# The UPF0033 domain-containing protein and a two-helix face: mutations one at a time

The target is the UPF0033 domain-containing protein from Candidatus Prometheoarchaeum syntrophicum.

Target sequence: MTNFENFESKCSNSNEIKEDRVLDLRGYQCPMTFVYAKVALEEMESNSILKVILDFRSAFTNVPQSIMKQELGEVLSEFELNNEKTIWIKKT

Starting binder, the first current lead: NNNLLPGETPGEHRRRAATVRRIFEVLAEMVYDLVRQPRVAKEELRQWISGVEEIARSARAVGIYREYAGELATLLALLRAKLAQ

Folding the sequences together gives this model.
């Protein structure tokens, strides 16, 4: 017999990401946005999470694409508001 | 001798210096890889030049980048030469 509390826990916990490090890259342009993100990830433990904050439009796609192409991590979530984009990346 | 930040231990300074060195190594590697490509869009090269120019101009405000000014100028020259092709 499955525990009722375990069932509810499995169904309800899909929306929260707790980052281990914040990297604020507002004010920077490509390629420096990716350079800084890569070095930050290299310093982190596997499976830890980096939150990256961007305000340069081309970085919104270039940073996550370059991270995935170089197999540095997995993009867990993205959030865009007020001409800023936040990306949560799990270190490979 | 690189300048210590207020309250920074020698070990913390060595780590910060290593991070800065790694940033420059990654940037240089990416520029070398880019300029070796047979065809790079001019718009992409201009964006790269703008980005590297920004870090070069801010080097005075961030003292740890001052040591890399010569090499940043070299990277800019490589990018500009590629753009002129």
């Amino acid at each position: 017999m499955t525990n009722f509390e375990n069932f509810e826990s499995k169904c309800s916990n899909s929306n929260e990401i707790k980052e281990d490090r914040v990297l604020d890259l507002r004010g920077y342009q490509c390629p420096m946005t990716f350079v800084y993100a890569k070095v930050a990830l290299e310093e982190m433990e596997s499976n830890s999470i980096l939150k990256v904050i961007l305000d340069f439009r081309s970085a919104f796609t270039n940073v996550p694409q370059s991270i995935m192409k170089q197999e540095l991590g997995e993009v867990l979530s993205e959030f865009e508001l007020n001409n800023e984009k936040t990306i949560w990346i799990k270190k490979t | 001798n690189n300048n210590l930040l207020p309250g920074e231990t020698p070990g913390e300074h060595r780590r910060r210096a290593a991070t800065v060195r790694r940033i420059f190594e990654v940037l240089a590697e990416m520029v070398y890889d880019l300029v070796r490509q047979p065809r790079v869009a001019k718009e992409e090269l201009r964006q790269w030049i703008s980005g590297v120019e920004e870090i070069a101009r801010s080097a005075r405000a961030v003292g740890i980048y001052r040591e890399y000014a010569g090499e940043l100028a070299t990277l800019l020259a490589l990018l500009r030469a590629k753009l002129a092709q």

Every structure and every binding effect described here is computed, not measured.

## Leu27Arg

Leu27 sits on the binder's first helix, where it packs against the target's Met32 and Val35. The mutation replaces a greasy side chain with a long, positively charged one.

Once Leu27Arg is made, the binder is predicted to grip the target far more loosely than the current lead does, so Leu27 stays. Arg27 still touches Met32 but loses Val35. A likely reason is that a charge is costly to bury against two nonpolar residues.

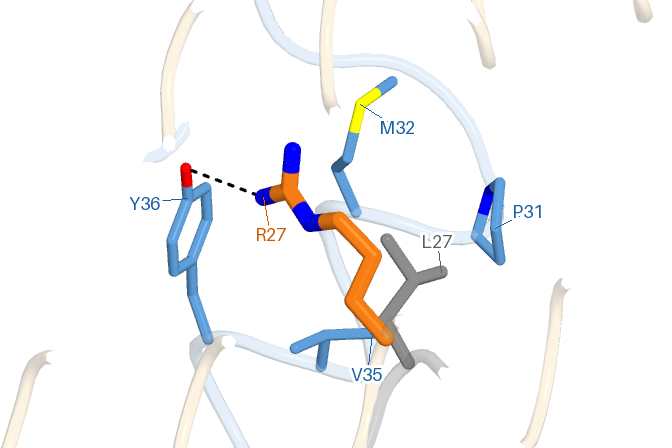
Leu27Arg in close-up, with the old side chain in gray, the new one in orange and the target's Pro31, Met32, Val35 and Tyr36 in blue. Throughout, dashed lines are the polar contacts of just the one model drawn; the description keeps to bonds found in a majority of the models.

## Thr19Tyr

Thr19, also on helix 1, hydrogen-bonds to the target's Glu43 and rests against it. Tyrosine is much larger and brings an aromatic ring.

The Thr19Tyr variant is predicted to associate with the target about as readily as the current lead, and it is not carried forward. Tyr19 keeps touching Glu43 without the hydrogen bond, and adds Val39. The new nonpolar contact may roughly repay the lost polar one.

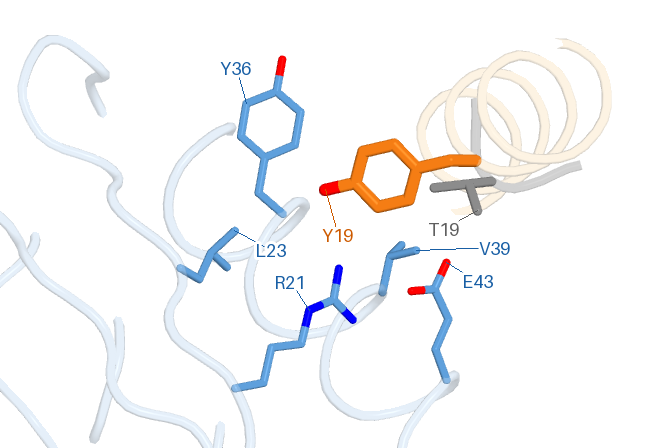
Thr19Tyr in close-up, beside the target's Arg21, Leu23, Tyr36, Val39 and Glu43.

## Leu27Lys

Back at Leu27, still packed on the target's Met32 and Val35, lysine offers a positive charge on a slimmer, more flexible chain than arginine's.

The Leu27Lys form of the binder is predicted to grip the target far less tightly, and leucine remains. Lys27 keeps Met32 and loses Val35, just as arginine did. With both charged residues faring alike, the charge itself looks like the probable problem.

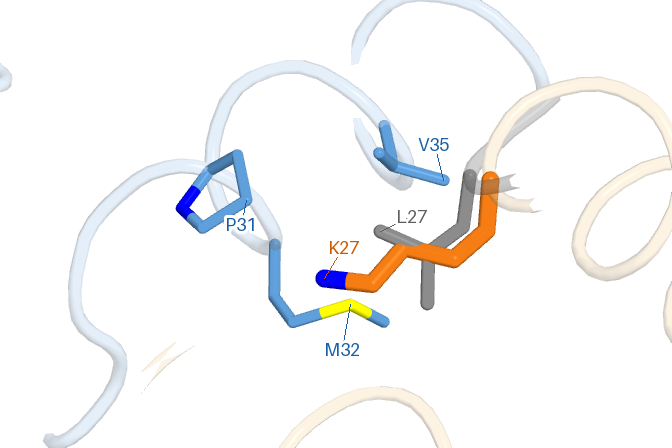
Leu27Lys in close-up, beside the target's Pro31, Met32 and Val35.

## Arg22Gln

Arg22 on helix 1 lies against the target's Val39 and forms a salt bridge with Glu42, although the target's like-charged Lys38 is close by. Glutamine is shorter and polar but uncharged.

After Arg22Gln, the binder is predicted to hold on to the target far more loosely than the current lead does, and Arg22 is kept. Gln22 still packs on Val39 and hydrogen-bonds to Glu42. What has gone is the positive charge, and a hydrogen bond alone is probably a weaker match for the acidic Glu42.

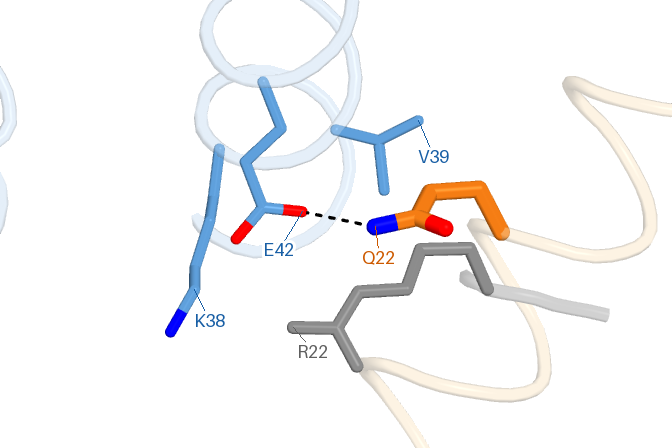
Arg22Gln in close-up, beside the target's Lys38, Val39 and Glu42.

## Val26Met

Val26, one helical turn on from Arg22, packs against the target's Val35 and Lys38. Methionine is also nonpolar, but longer and more flexible.

Following Val26Met, binding to the target is predicted to be greatly reduced, and the lead is unchanged. Met26 keeps both contacts and even adds Val39, so the contact list does not explain the loss. One possibility is that the longer side chain fits poorly in a space that suits compact valine.

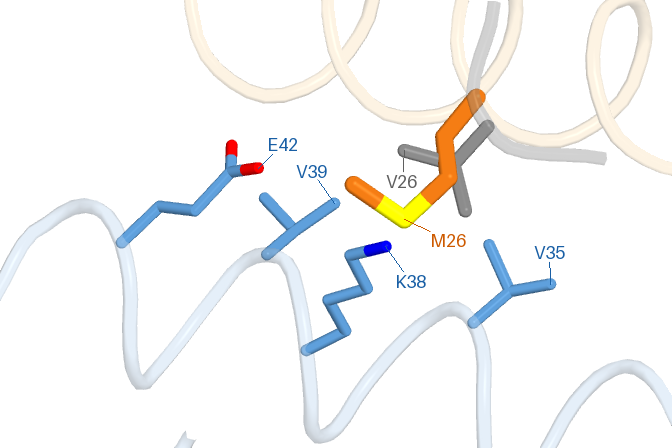
Val26Met in close-up, beside the target's Val35, Lys38, Val39 and Glu42.

## Gly51Glu

Gly51 is on helix 2. Having no side chain, it only grazes the target's Gln29, Cys30, Pro31 and Met32. Glutamate adds both bulk and a negative charge.

Where Gly51Glu is made, the binder's predicted affinity is more or less preserved, and glycine is retained. Glu51 now packs on Pro31 and Met32, while the binder's Leu27 loses its contact with Val35. Gains and losses may simply offset each other.

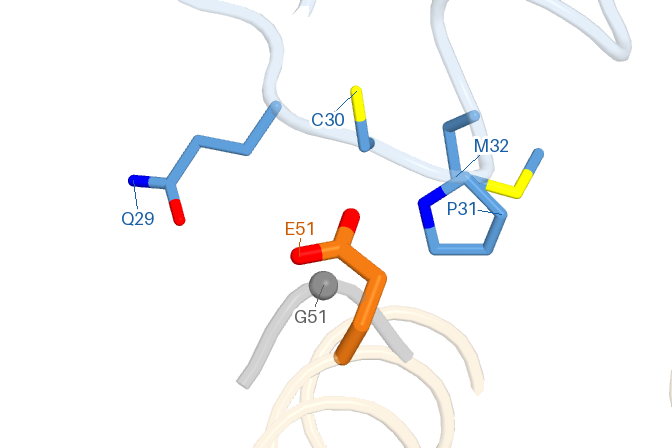
Gly51Glu in close-up, beside the target's Gln29, Cys30, Pro31 and Met32.

## Ile23Phe

Ile23 on helix 1 packs against three target residues: Val35, Tyr36 and Val39. Phenylalanine keeps the position nonpolar but swaps a branched chain for a flat, larger ring.

Once Ile23Phe is made, the binder is predicted to grip the target far more loosely than the current lead does, so isoleucine stays. Phe23 touches the same three residues, and nearby side chains even gain contacts. The contacts therefore leave this result unexplained.

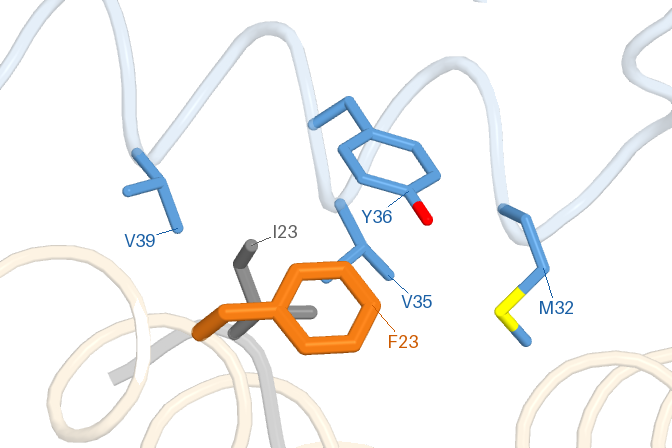
Ile23Phe in close-up, beside the target's Met32, Val35, Tyr36 and Val39.

## Arg15Phe

Arg15 lies near the start of helix 1 and makes only glancing contact with the target's Glu43. Phenylalanine removes the positive charge and substitutes an aromatic ring.

The Arg15Phe variant is predicted to associate with the target about as readily as the current lead, and it is set aside. Phe15 has no lasting contact with the target, though the binder's Pro6 now reaches the target's Leu25, Tyr28 and Tyr36. Arg15 was probably contributing little, despite its charge being opposite to that of Glu43.

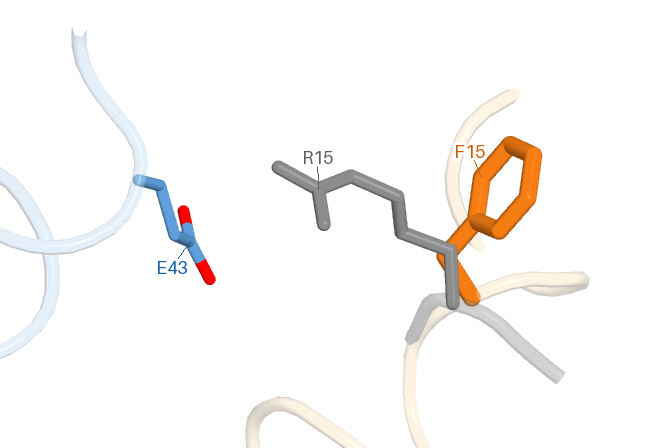
Arg15Phe in close-up, beside the target's Glu43.

## Arg22Ile

Arg22 comes up again, with its salt bridge to the target's Glu42 and its packing on Val39. Isoleucine can offer only nonpolar contact.

The Arg22Ile form of the binder is predicted to grip the target far less tightly, and arginine holds its place. Ile22 stays on Val39 but has no polar link to Glu42. Glutamine kept such a link and fared badly too, which again suggests that the positive charge is what matters.

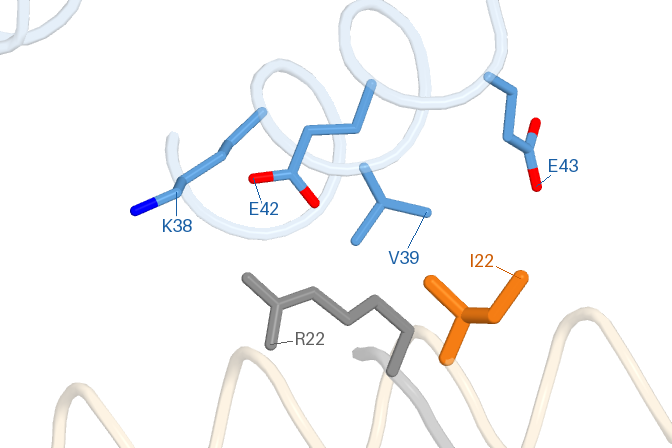
Arg22Ile in close-up, beside the target's Lys38, Val39, Glu42 and Glu43.

## Ile23Gln

Ile23 still packs on the target's Val35, Tyr36 and Val39. Glutamine is similar in bulk, but its side chain ends in a polar amide.

After Ile23Gln, the binder is predicted to hold on to the target more tightly than the current lead does, and this variant becomes the new lead. Gln23 touches the same three residues, while Val52 on helix 2 gains contact with Pro31. Perhaps a polar end is more comfortable than a wholly nonpolar side chain at a site that includes tyrosine's hydroxyl, although no new hydrogen bond appears.

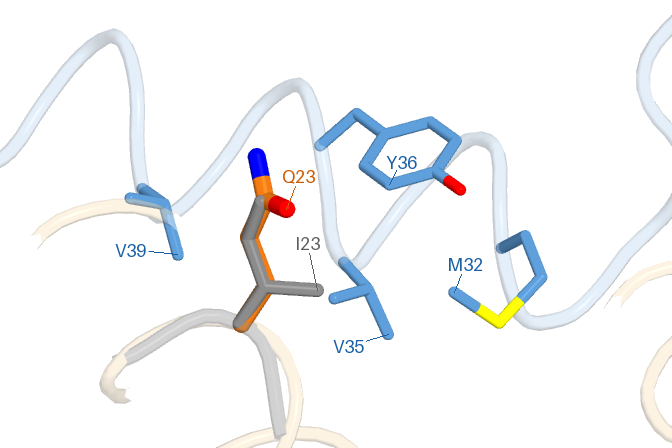
Ile23Gln in close-up, beside the target's Met32, Val35, Tyr36 and Val39.

## Gln23Trp

In the current lead, Gln23 covers the target's Val35, Tyr36 and Val39. Tryptophan is far larger and aromatic, yet its ring system carries one polar N–H group.

Following Gln23Trp, binding to the target is predicted to be essentially unaltered, and Gln23 is kept. Trp23 packs on the same three residues. Size alone evidently does not decide the outcome here; some polar character, which glutamine and tryptophan share and phenylalanine lacks, may help.

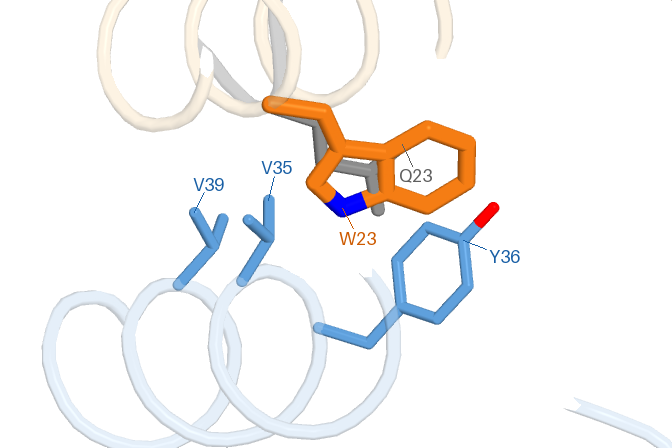
Gln23Trp in close-up, beside the target's Val35, Tyr36 and Val39.

## Trp48Tyr

Trp48 on helix 2 packs against the target's Pro31. Tyrosine is still aromatic, but smaller, and it carries a hydroxyl.

Where Trp48Tyr is made, the binder's predicted affinity climbs, and the variant becomes the current lead. Tyr48 keeps Pro31. Nearby, Glu54 gains contacts with the target's Tyr28 and Tyr36, including a hydrogen bond to Tyr36, while Gln47 loses its hydrogen bond to Ser58. The smaller ring may let helix 2 settle better.

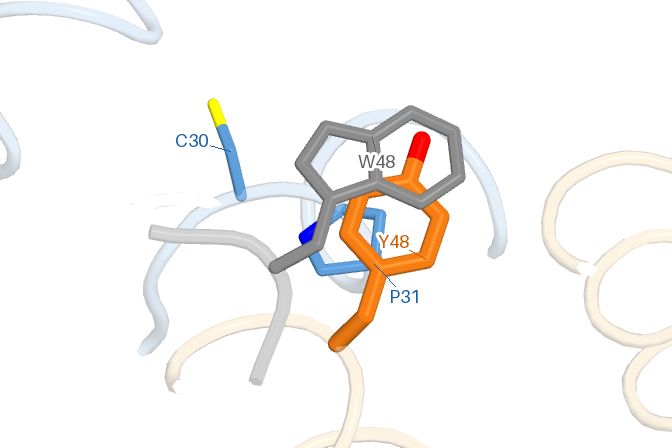
Trp48Tyr in close-up, beside the target's Cys30 and Pro31.

## Ala41Ser

Ala41 is in the loop between the first two helices, without lasting contact with the target. Serine adds a single hydroxyl.

Once Ala41Ser is made, the binder is predicted to grip the target about as tightly as the current lead does, and alanine stays. Ser41 makes no lasting contact either, as might be expected of a small change away from the interface.

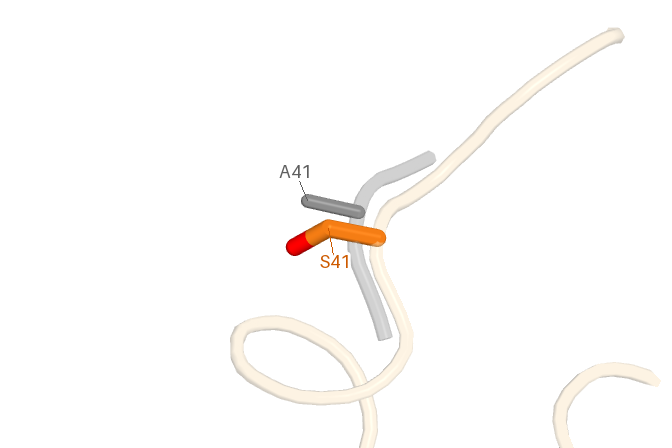
Ala41Ser in close-up, with no target residue near enough to be drawn.

## Ser50Thr

Ser50 on helix 2 just brushes the target's Gln29. Threonine keeps the hydroxyl and adds a methyl group.

The Ser50Thr variant is predicted to associate with the target about as readily as the current lead, and it goes no further. Thr50 brushes Gln29 in the same way, and Glu54 loses its packing on Tyr36. The extra methyl probably has too little to touch to matter.

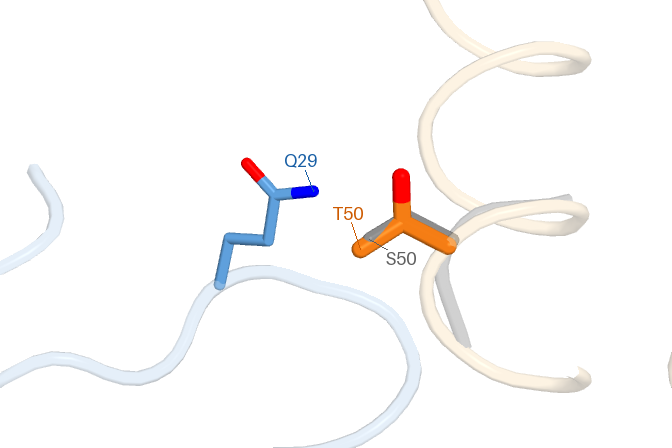
Ser50Thr in close-up, beside the target's Gln29.

## Leu27Phe

Leu27 again packs on the target's Met32 and Val35. This time the replacement, phenylalanine, is nonpolar as well, but larger and aromatic.

The Leu27Phe form of the binder is predicted to grip the target just about as tightly, and leucine is retained. Phe27 keeps both contacts and adds Pro31. Staying nonpolar seems to be what spares it the losses seen with arginine and lysine.

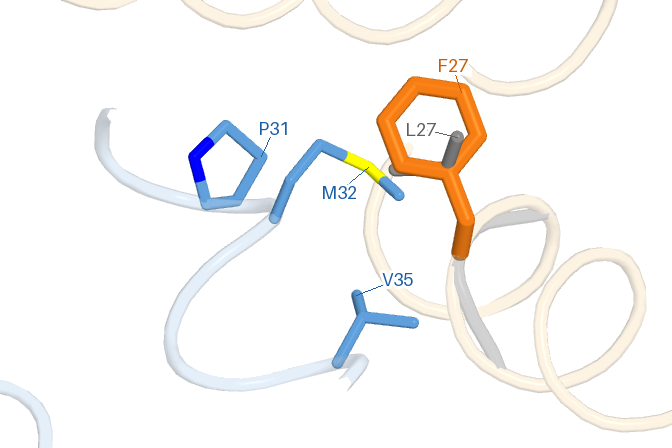
Leu27Phe in close-up, beside the target's Pro31, Met32 and Val35.

## Tyr48Met

Tyr48 in the current lead packs on the target's Pro31. Methionine gives up the ring and hydroxyl for a flexible nonpolar chain.

After Tyr48Met, the binder is predicted to hold on to the target about as tightly as the current lead does, and tyrosine stays. Met48 still packs on Pro31, so an aromatic ring is probably not essential at this position.

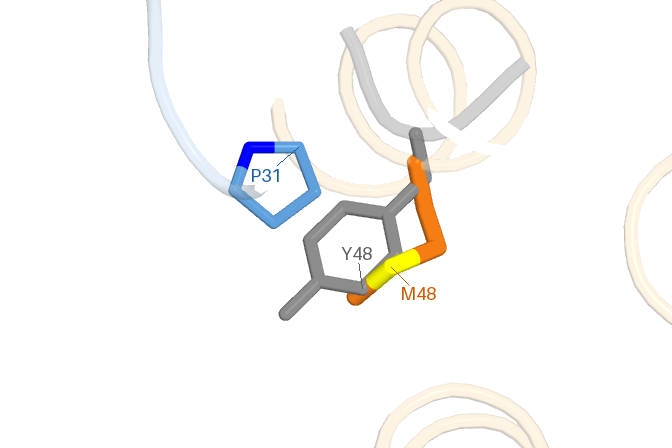
Tyr48Met in close-up, beside the target's Pro31.

## Thr19Arg

Thr19 hydrogen-bonds to the target's Glu43. Arginine could pair with that acid through a full positive charge.

Following Thr19Arg, binding to the target is predicted to be largely unaltered, and threonine is kept. Arg19 does form a salt bridge with Glu43, but it also lies close to the target's Arg21, whose like charge may cancel the benefit.

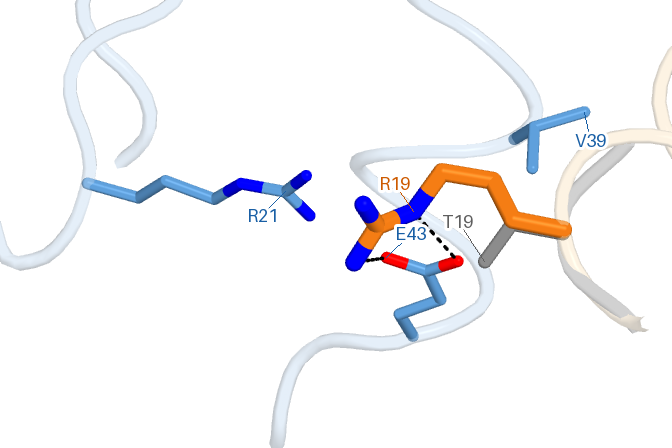
Thr19Arg in close-up, beside the target's Arg21, Val39 and Glu43.

## Tyr32Arg

Tyr32, toward the end of helix 1, has no lasting contact with the target. Arginine replaces its ring with a flexible charged chain.

Where Tyr32Arg is made, the binder's predicted affinity slips, and Tyr32 remains. Arg32 does not touch the target either, but Glu54 loses its contacts with Tyr28 and Tyr36. The effect is presumably indirect, perhaps through the binder's own packing.

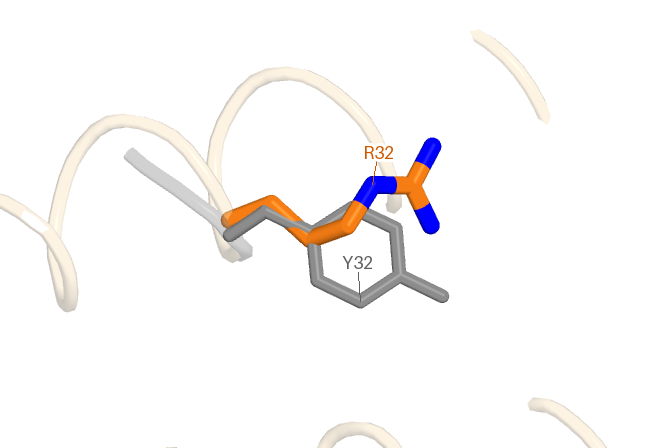
Tyr32Arg in close-up, with no target residue near enough to be drawn.

## Glu54Gln

Glu54 on helix 2 packs on the target's Tyr28 and Tyr36 and hydrogen-bonds to Tyr36. Glutamine is nearly the same size but has no charge.

Once Glu54Gln is made, the binder is predicted to grip the target about as tightly as the current lead does, and glutamate stays. Gln54 only skims Tyr36, while Ile55 gains contact with Met32. The Glu54 contacts are apparently worth little by themselves.

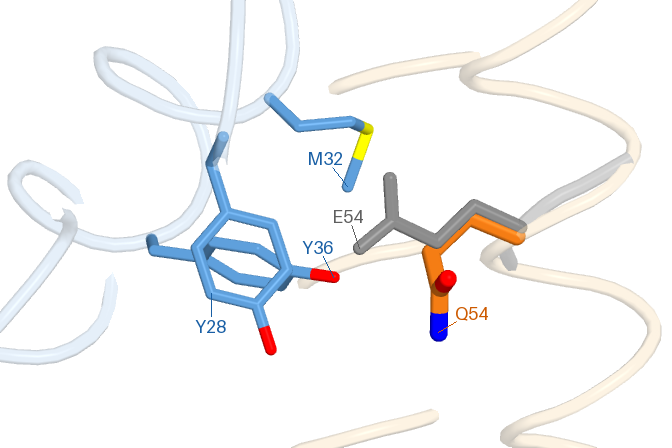
Glu54Gln in close-up, beside the target's Tyr28, Met32 and Tyr36.

## The final design

The overall best is the starting binder with Ile23Gln/Trp48Tyr, predicted to bind far better than the start.

Final binder sequence: NNNLLPGETPGEHRRRAATVRRQFEVLAEMVYDLVRQPRVAKEELRQYISGVEEIARSARAVGIYREYAGELATLLALLRAKLAQ

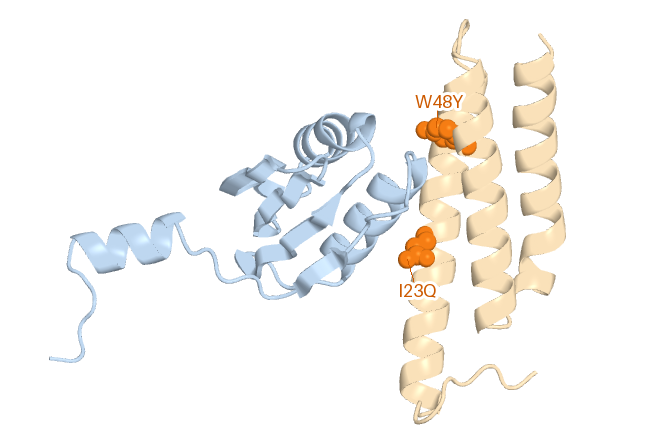
The whole final complex, with the target in pale blue, the binder in pale orange and the side chains that differ from the start as orange spheres.

## What this target wants from a binder

The predictions favor a first helix that carries most of the interface. Position 27 needs a nonpolar side chain against Met32 and Val35: leucine and phenylalanine both serve, while arginine and lysine are to be avoided. Position 22 calls for a positive charge facing Glu42, since neither glutamine nor isoleucine replaces arginine. Position 26 favors compact valine over methionine.

Position 23, against Val35, Tyr36 and Val39, favors glutamine, with tryptophan a close equal. Isoleucine is weaker and phenylalanine weaker still, though why remains uncertain. Position 19 is tolerant near Glu43.

On helix 2, position 48 should cover Pro31 with something smaller than tryptophan; tyrosine and methionine are predicted to do about equally well. Positions 50, 51 and 54 tolerate the changes tried.

Contact lists deserve caution. Methionine at 26 gained a contact and still fared far worse, while glutamine at 54 lost contacts at little cost. Tyr32, which never touches the target, is also best left alone.